# Substitutions in a minibinder against profilin

The target is profilin from Rhabditida.

Target sequence: MSGWDAYIALLTGRSPAIKRAAIIGTDGSVWTRTADANAFRASEAELKKFAALFKDINSVPSTGADLEDVHFIVPRTEENLIFGKKDKSGFFAAKIKTAIIIAIYEGENEVTASVRTGILIVM

Starting binder sequence: SEAEFEEDEEILEELRRAYRELMRILNREDPDPGEVIEVLKRFIRLFDRTKDPGIKALVIFLAVAIFISINEDARAAEAR

The predicted pose of the binder on its target:
Amino acid sequence: MSGWDAYIALLTGRSPAIKRAAIIGTDGSVWTRTADANAFRASEAELKKFAALFKDINSVPSTGADLEDVHFIVPRTEENLIFGKKDKSGFFAAKIKTAIIIAIYEGENEVTASVRTGILIVM
Amino acid sequence: SEAEFEEDEEILEELRRAYRELMRILNREDPDPGEVIEVLKRFIRLFDRTKDPGIKALVIFLAVAIFISINEDARAAEAR
Repeated sequence: MSGWDAYIALLTGRSPAIKRAAIIGTDGSVWTRTADANAFRASEAELKKFAALFKDINSVPSTGADLEDVHFIVPRTEENLIFGKKDKSGFFAAKIKTAIIIAIYEGENEVTASVRTGILIVM
Repeated sequence: SEAEFEEDEEILEELRRAYRELMRILNREDPDPGEVIEVLKRFIRLFDRTKDPGIKALVIFLAVAIFISINEDARAAEAR
């Protein structure tokens, strides 16, 4: 198990709401395991397109984002952060120098979490 | 409840301030690891304070992403 996979286990283990996660290169290449139950199910082509969103992050709220063949609205972005929402699910995505960390969440109190996510402000 | 909703709004505001401070620290040419650790401690306190699973997930996600960023910089330097 690589050190990258240990971070996925930390995310899903510390937060039951985080169901799947991955670390990818900025080119869309997957660095973490793809075979586990918590593995990300997005294609390389989809992840390449997703990674490119960070090149013009301010435009992302107007277009939304696609992961695992699901279209998410993007209510908010911040420096190197994209937040996605679809029904009771959503994603967090953060770009660091050479990688992107992505987590899919499914909250048990999703209506409340969705409202509070909409008021999360980073200035 | 209303009390929990208001407390979670305060937690989100504190998270926003901590995240912005962290971005300021990391945008320096030579970020101080001690300052980064202090912000991560603030994330941990916010994690413990909230009962909302979505806010907990966000706080943990940010903490892990920042920790990876620090380790990635160290690994990139060694890879040369």

All structures and outcomes here are computed rather than measured, with the effect of each substitution inferred from a prediction of the complex.

## Contacts along the binder's first and third helices

What happens when the starting binder takes R20N and V64R together? Predicted affinity decreases sharply, and the starting design remains the running best. Binder R20, in helix 1, forms a salt bridge with target E78, while binder V64, in helix 3, rests against target Y7, L10 and L11. The variant cannot be placed reliably on the target, so its contacts are unknown. A long, charged arginine probably suits that nonpolar patch poorly, but removing the salt bridge may also contribute.

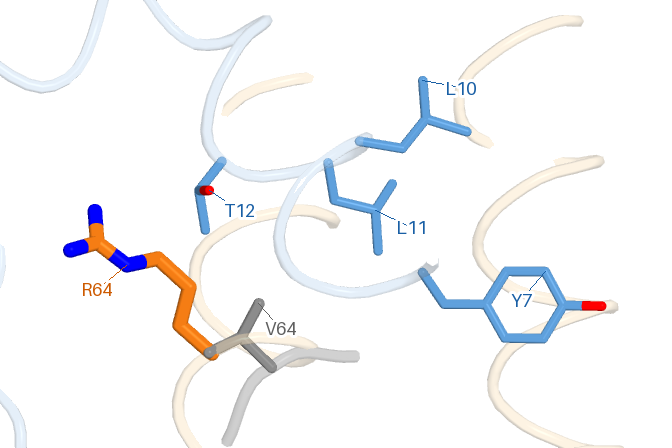
Binder substitution V64R, with the old side chain in gray, the new one in orange, and target Y7, L10, L11 and T12 in blue. Each close-up shows one of several predicted models, with close polar atoms joined by dashes; only those that persist from model to model count as bonds in the text.

How does the binder fare with D8S and N27D, both in helix 1? The result is a predicted loss. Position 8 makes no consistent contact as either residue, and binder N27 only grazes target E79, a contact that D27 lacks. An aspartate near that glutamate might be repelled, but the contacts explain little here.

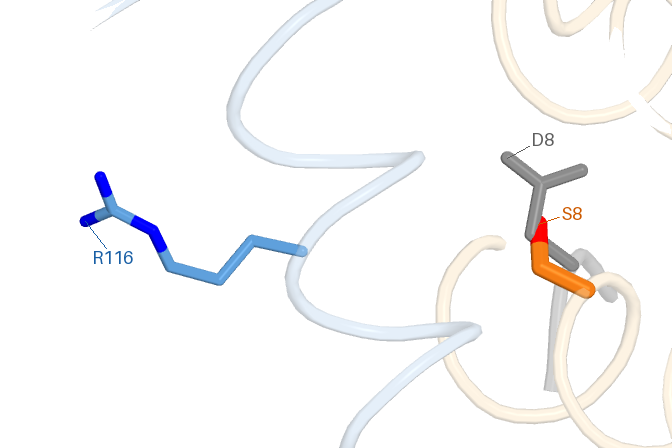
Binder substitution D8S, shown with target R116.

What do I60L and E72D do in helix 3? Predicted affinity increases, and both enter the running best. Binder L60 keeps the isoleucine's contacts with target L11 and R14 and also reaches S15. Binder D72 retains the packing against target I96 and the hydrogen bond to T98, and now packs against T98 too. Elsewhere, binder L58 meets target I119, while binder Y19 loses its hydrogen bond to the backbone of target E79. A closer fit at either substituted position could account for the gain.

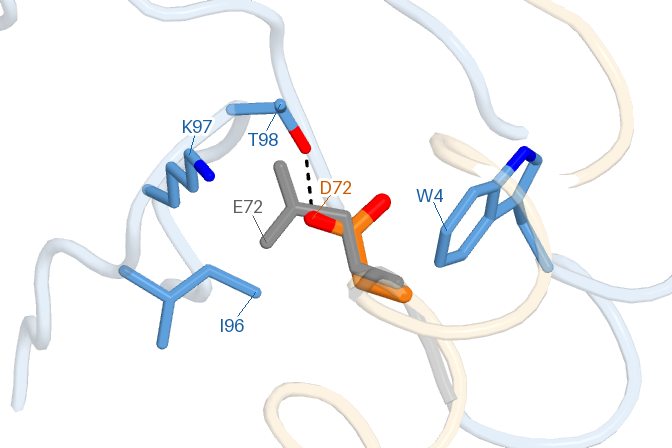
Binder substitution E72D, shown with target W4, I96, K97 and T98.

What if position 72 changes again, through D72L? This brings a predicted gain, and L72 is carried forward. The leucine gives up the aspartate's contacts with target I96 and T98, including the hydrogen bond, and lies against target W4, W31 and K97. Tryptophan rings and the hydrocarbon stem of a lysine offer nonpolar surface, and covering it seems to be worth more than the lost bond. Helix 1 also adjusts, bringing binder L12 and L15 against target M123.

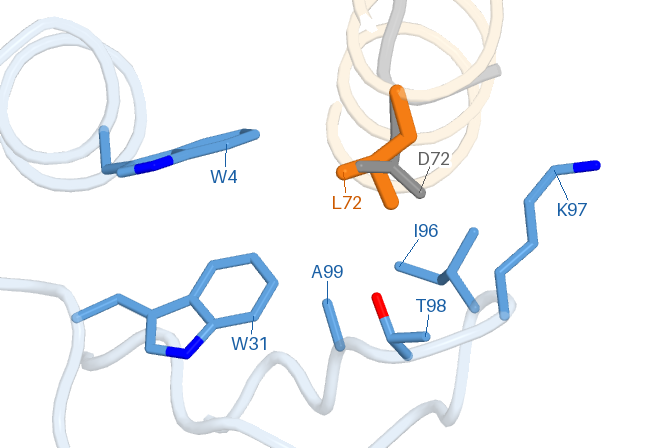
Binder substitution D72L among target W4, W31, I96, K97 and T98.

How does I55V, near the start of helix 3, affect the design? Predicted affinity decreases, so I55 stays. The isoleucine touches target I119, whereas valine, one carbon smaller, finds no lasting partner. Binder L12 and L15 also lose their contact with target M123. The extra reach of isoleucine may help seat this end of the helix.

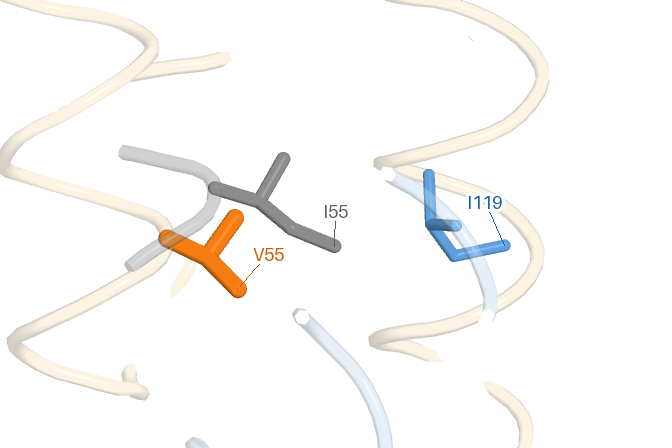
Binder substitution I55V beside target I119.

## The middle of helix 3 and the target's strands

What follows from I68D? The predicted loss is large, and the running best is unchanged. Binder I68 sits among target Y7, I23, I96 and I101. Aspartate stays in contact with most of these and forms a hydrogen bond to Y7, but it loses I23, and the binder shifts on the target. The likely cost is stripping water from a charged group in hydrophobic surroundings, which the new bond does not repay.

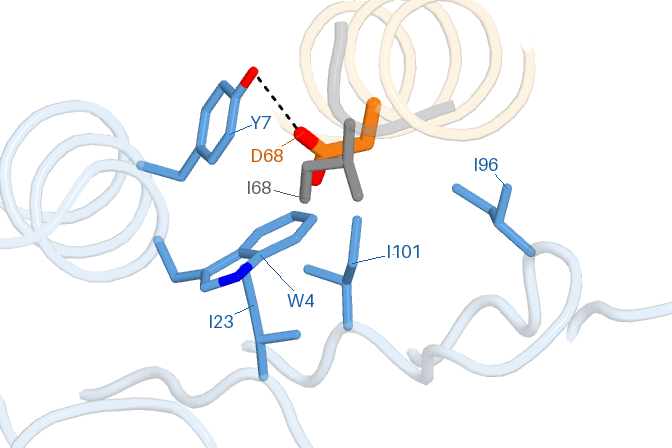
Binder substitution I68D among target W4, Y7, I23, I96 and I101.

How do Y19W and F61S work out as a pair? Predicted affinity decreases steeply. Binder F61 spreads across target strand residues F92, A93, A94, I101, I102 and A103, of which serine reaches only F92. Binder W19 keeps the tyrosine's current contacts with target L81 and the backbone of E79, while trading target E78 for A94 and I96. The space left by the phenyl ring is the likelier cause, although the pair does not separate the effects.

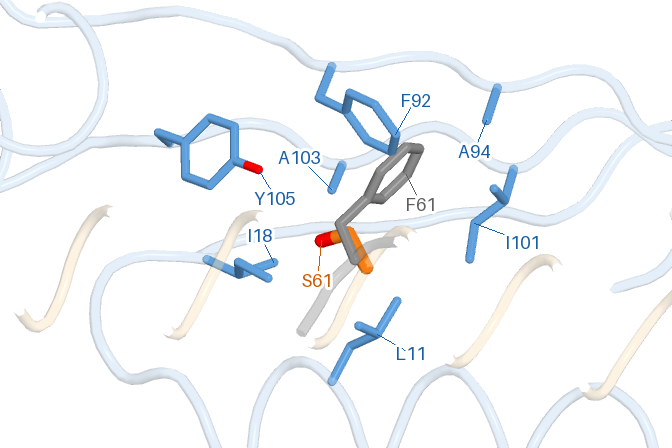
Binder substitution F61S, shown with target L11, F92, A94, I101 and A103.

And what of F61M, made alongside R20K? This also gives a large predicted loss. Binder K20 preserves the salt bridge to target E78 and avoids the arginine's close approach to the like-charged target R76. Binder M61 touches target F92, A94 and I101 but misses A93, I102 and A103. Since the charge pairing survives, suspicion falls on position 61, where a flexible hydrophobic chain may be a poor stand-in for a broad, rigid ring.

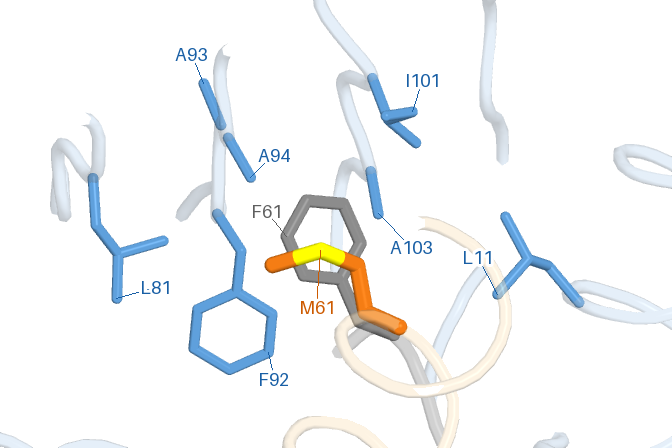
Binder substitution F61M, shown with target F92, A93, A94, I101 and A103.

Where do E9R and I68V take the design? Predicted affinity increases, and the pair joins the running best. Binder E9 has no regular partner, and R9 just brushes target V122. Binder V68 keeps target Y7 and I101, lets go of I23 and I96, and picks up W4. Next to it, binder S69 gains a backbone hydrogen bond with target K97. The site around position 68 appears to accept a smaller side chain that stays nonpolar, but neither substitution can take the credit alone.

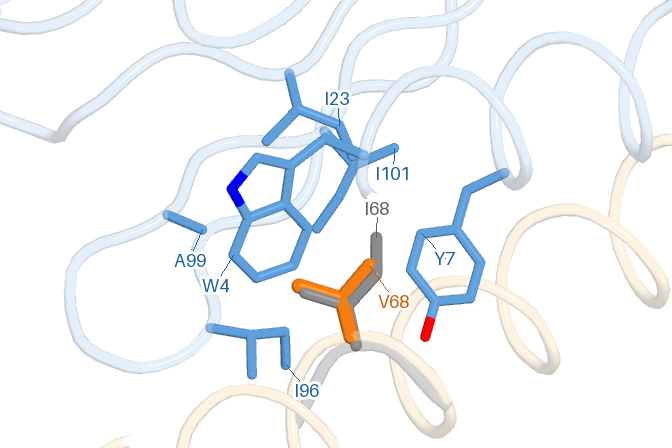
Binder substitution I68V among target W4, Y7, I23, I96 and I101.

## The flanks of helix 3

What is the effect of L58I with S69K? They produce a predicted loss and are set aside. Binder L58 lies against target F83, F92 and M123, whereas isoleucine, which branches closer to the backbone, keeps only F92. Binder K69 rests on target I96 in place of the serine's hydrogen bonding to target K97. Poorer packing, lost hydrogen bonding and an added positive charge near that lysine are all plausible causes.

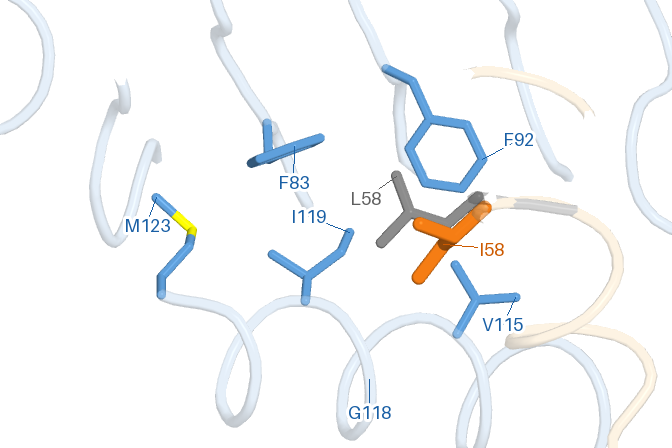
Binder substitution L58I, shown with target F83, F92, I119 and M123.

How does position 60 respond to L60Q? Predicted affinity decreases. Binder L60 packs against target L11 and R14, while glutamine touches only target S15. The backbone hydrogen bond between binder S69 and target K97 also disappears. A polar amide is probably a poorer partner than leucine for target L11 and the aliphatic part of R14.

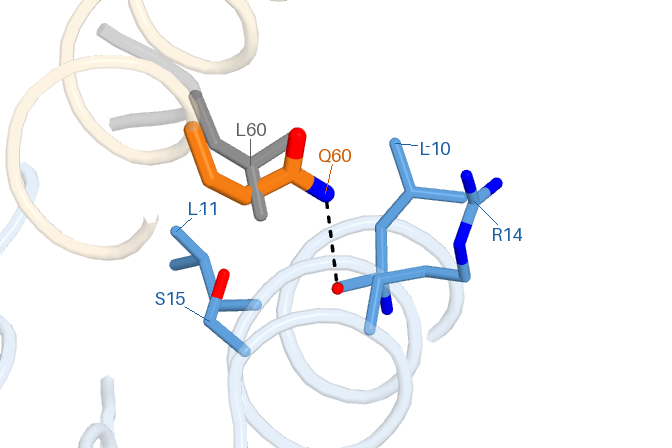
Binder substitution L60Q beside target L10, L11, R14 and S15.

What comes of G54I and N71R, toward opposite ends of helix 3? Predicted affinity is essentially unchanged, and the running best stays as it is. Binder G54 has only a glancing contact with target F92, whereas I54 leans on target Y105. Binder R71 exchanges the asparagine's hydrogen bond to target Y7 for one to the backbone of G3, and lies along target G3, W4 and Y7. Binder S69 loses its backbone bond with target K97. These changes may cancel out, a reminder that new contacts need not add predicted affinity.

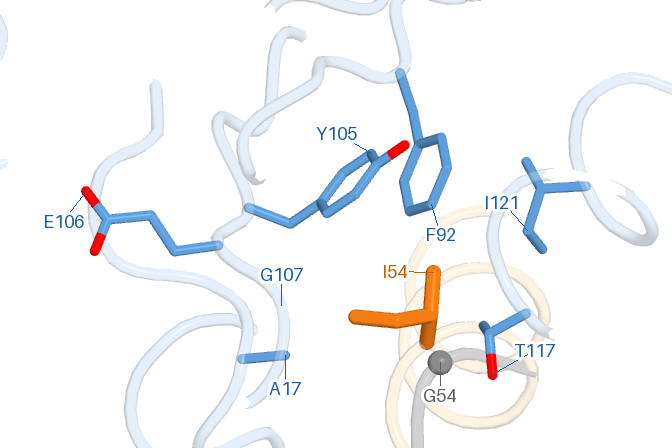
Binder substitution G54I, shown with target A17, F92 and Y105.

What happens with I44E in helix 2 and F67M in helix 3? The outcome is a predicted loss. Position 44 has no persistent contact with the target before or after, and binder M67 meets target Y7 and L10 just as F67 does, so the direct contacts do not explain it. Methionine may cover that surface less well, or glutamate may disturb the binder's own fold. Other contacts do rearrange, with binder D52 leaving target V115, for example.

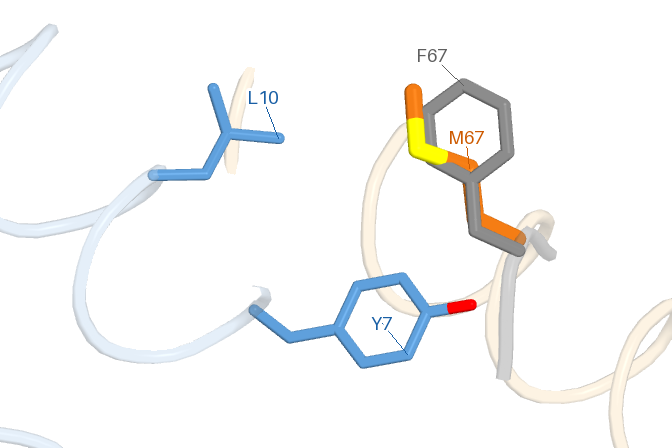
Binder substitution F67M beside target Y7 and L10.

What does L60I, a return to the starting residue, do by itself? Predicted affinity decreases, so L60 is retained. Both isomers touch target L11 and R14, but with isoleucine, binder D52 leaves target V115 and binder S69 loses its backbone bond with target K97. The branching of this side chain may influence how the whole helix sits. This isolates a preference for leucine in the running best and suggests that I60L contributed to the earlier predicted gain with E72D.

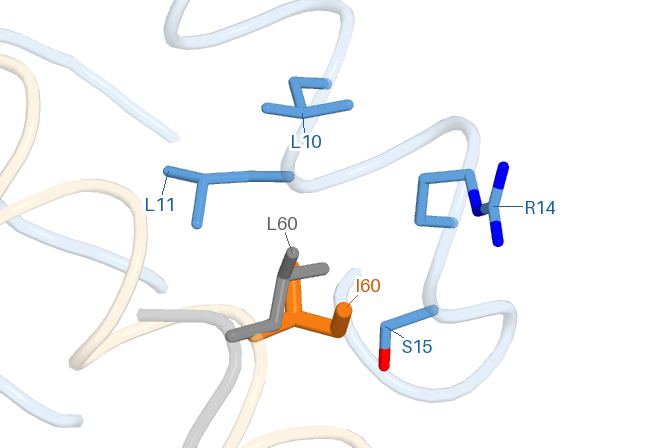
Binder substitution L60I beside target L10, L11, R14 and S15.

## Helix 1 and the neighboring face of helix 3

How does the design take M23Q combined with F61V? A large predicted loss follows. Of the broad target surface beneath binder F61, which includes L11 as well as the strands, valine reaches only F92 and I101. Binder Q23 gives up the methionine's packing against target E79 and merely skims N80. Serine, methionine and valine at position 61 all accompany large predicted losses, which points to a need for the ring, though each comes with a second substitution.

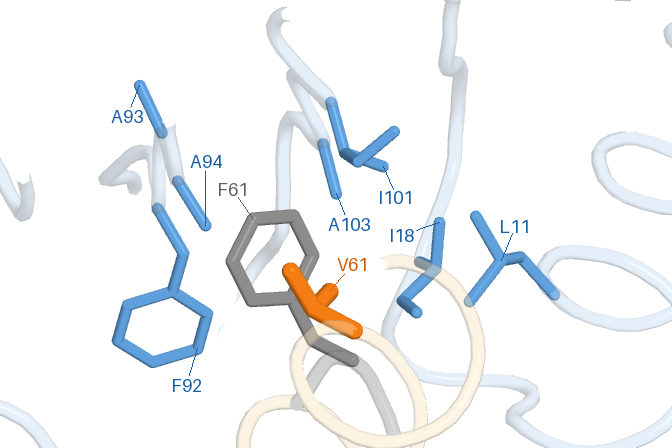
Binder substitution F61V, shown with target L11, F92, A94, I101 and A103.

What results from R20T and L62N? Predicted affinity decreases greatly. Binder R20 pairs with target E78 and binder L62 sits against target L81, but neither replacement holds a contact with the target. Binder Y19 and M23 also lose their contacts with the target loop carrying E78 and E79. Removing a salt bridge and a nonpolar contact together probably loosens this side of the interface, with the share of each unknown.

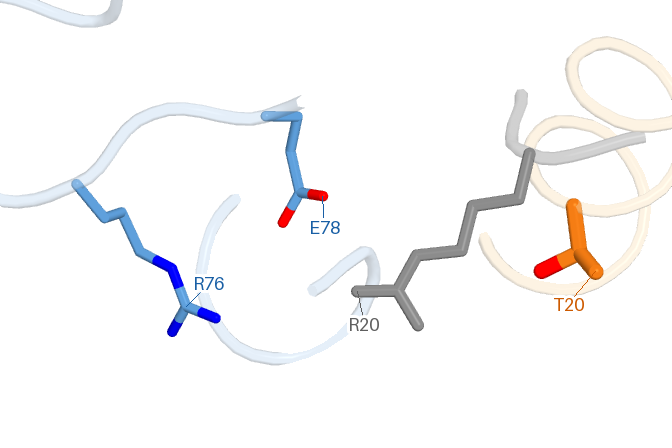
Binder substitution R20T, shown with target R76 and E78.

What if two arginines become tyrosines, through R16Y and R20Y? The pair gives a predicted loss. Binder Y16 keeps target M123 and adds F83, but lacks the arginine's hydrogen bond to the backbone of target V122. Binder Y20 replaces the salt bridge with packing against target E78 and E79 and a hydrogen bond to the E79 backbone, while binder Y19 loses its hold on those same residues. The new aromatic contacts apparently do not make up for those they displace.

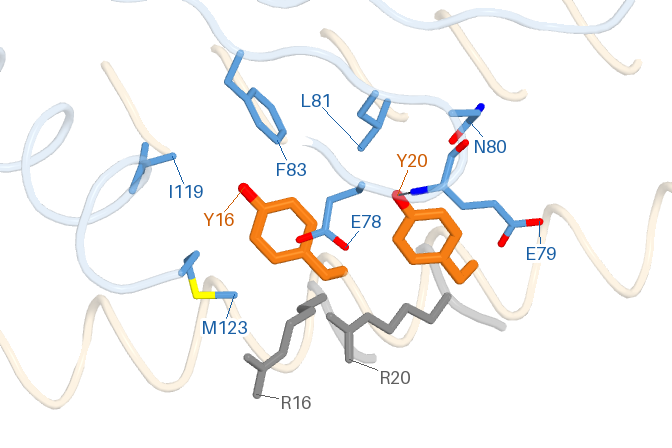
Binder substitutions R16Y and R20Y, shown with target E78, E79, F83 and M123.

How do L12S and L26V affect the design? Predicted affinity decreases, and neither is kept. Binder L12 rests on target V122, whereas S12 meets target I121. Binder L26 makes a faint contact with target I96 that valine does not sustain. Binder R20 also loses its salt bridge to target E78, and binder Y19 its bond to the backbone of target E79. The smaller side chains may let helix 1 settle in a less favorable position.

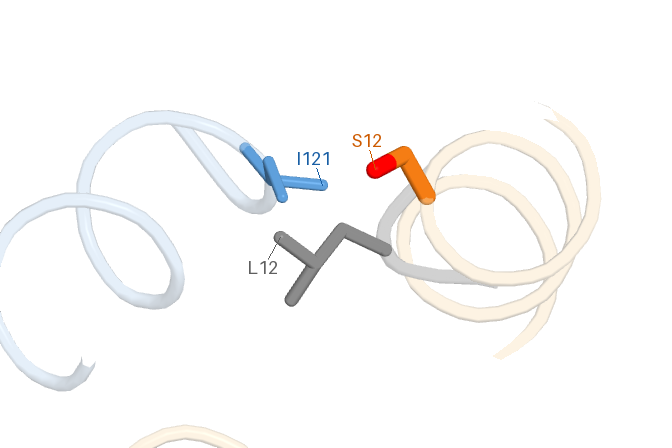
Binder substitution L12S near target I121, with the old binder laid onto the new pose.

## The interface as a whole

The best design overall is the running best established by E9R and I68V. It differs from the start by E9R, I60L, I68V and E72L. Its predicted affinity is far higher than that of the starting design, and its interface is modelled with confidence.

Final binder sequence: SEAEFEEDREILEELRRAYRELMRILNREDPDPGEVIEVLKRFIRLFDRTKDPGIKALVLFLAVAIFVSINLDARAAEAR

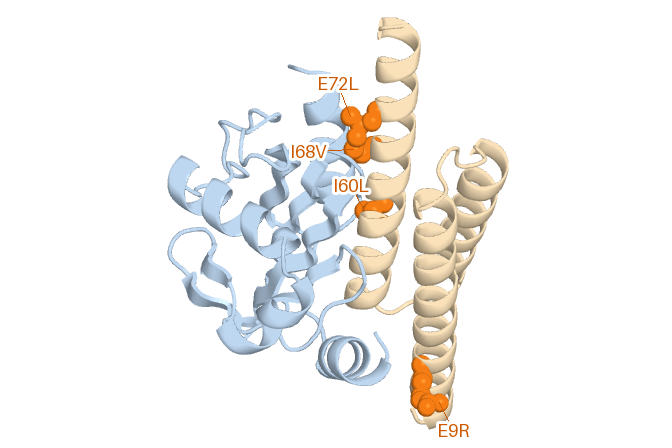
The whole final complex, with the target in pale blue, the binder in pale orange, and the side chains that differ from the start as orange spheres.

The predictions favor a binder whose helix 3 presents a well-fitted nonpolar face. At its center, phenylalanine at position 61 covers the target's strands around F92, A94 and I101. Valine at 64 meets target Y7, L10 and L11, and a branched nonpolar residue, valine or isoleucine, suits position 68. Single substitutions support isoleucine over valine at 55, leucine over isoleucine or glutamine at 60, and leucine over aspartate at 72, where it reaches target W4 and W31. The support for F61, V64, L58, L62 and F67 comes from paired substitutions and is less direct.

Around that face, the predictions favor keeping the polar partners: binder R20 with target E78, binder Y19 with the backbone of target E79, binder R16 with the backbone of target V122, and binder S69 with target K97. These preferences also rest on paired substitutions.

The predictions argue against a charge in the hydrophobic patch at binder position 68 and probably at 64, against a smaller or nonaromatic residue at 61, and against polar replacements for the binder's contacting leucines. Even an exchange of leucine for isoleucine can cost predicted affinity, so shape appears to matter to this target as well as hydrophobicity.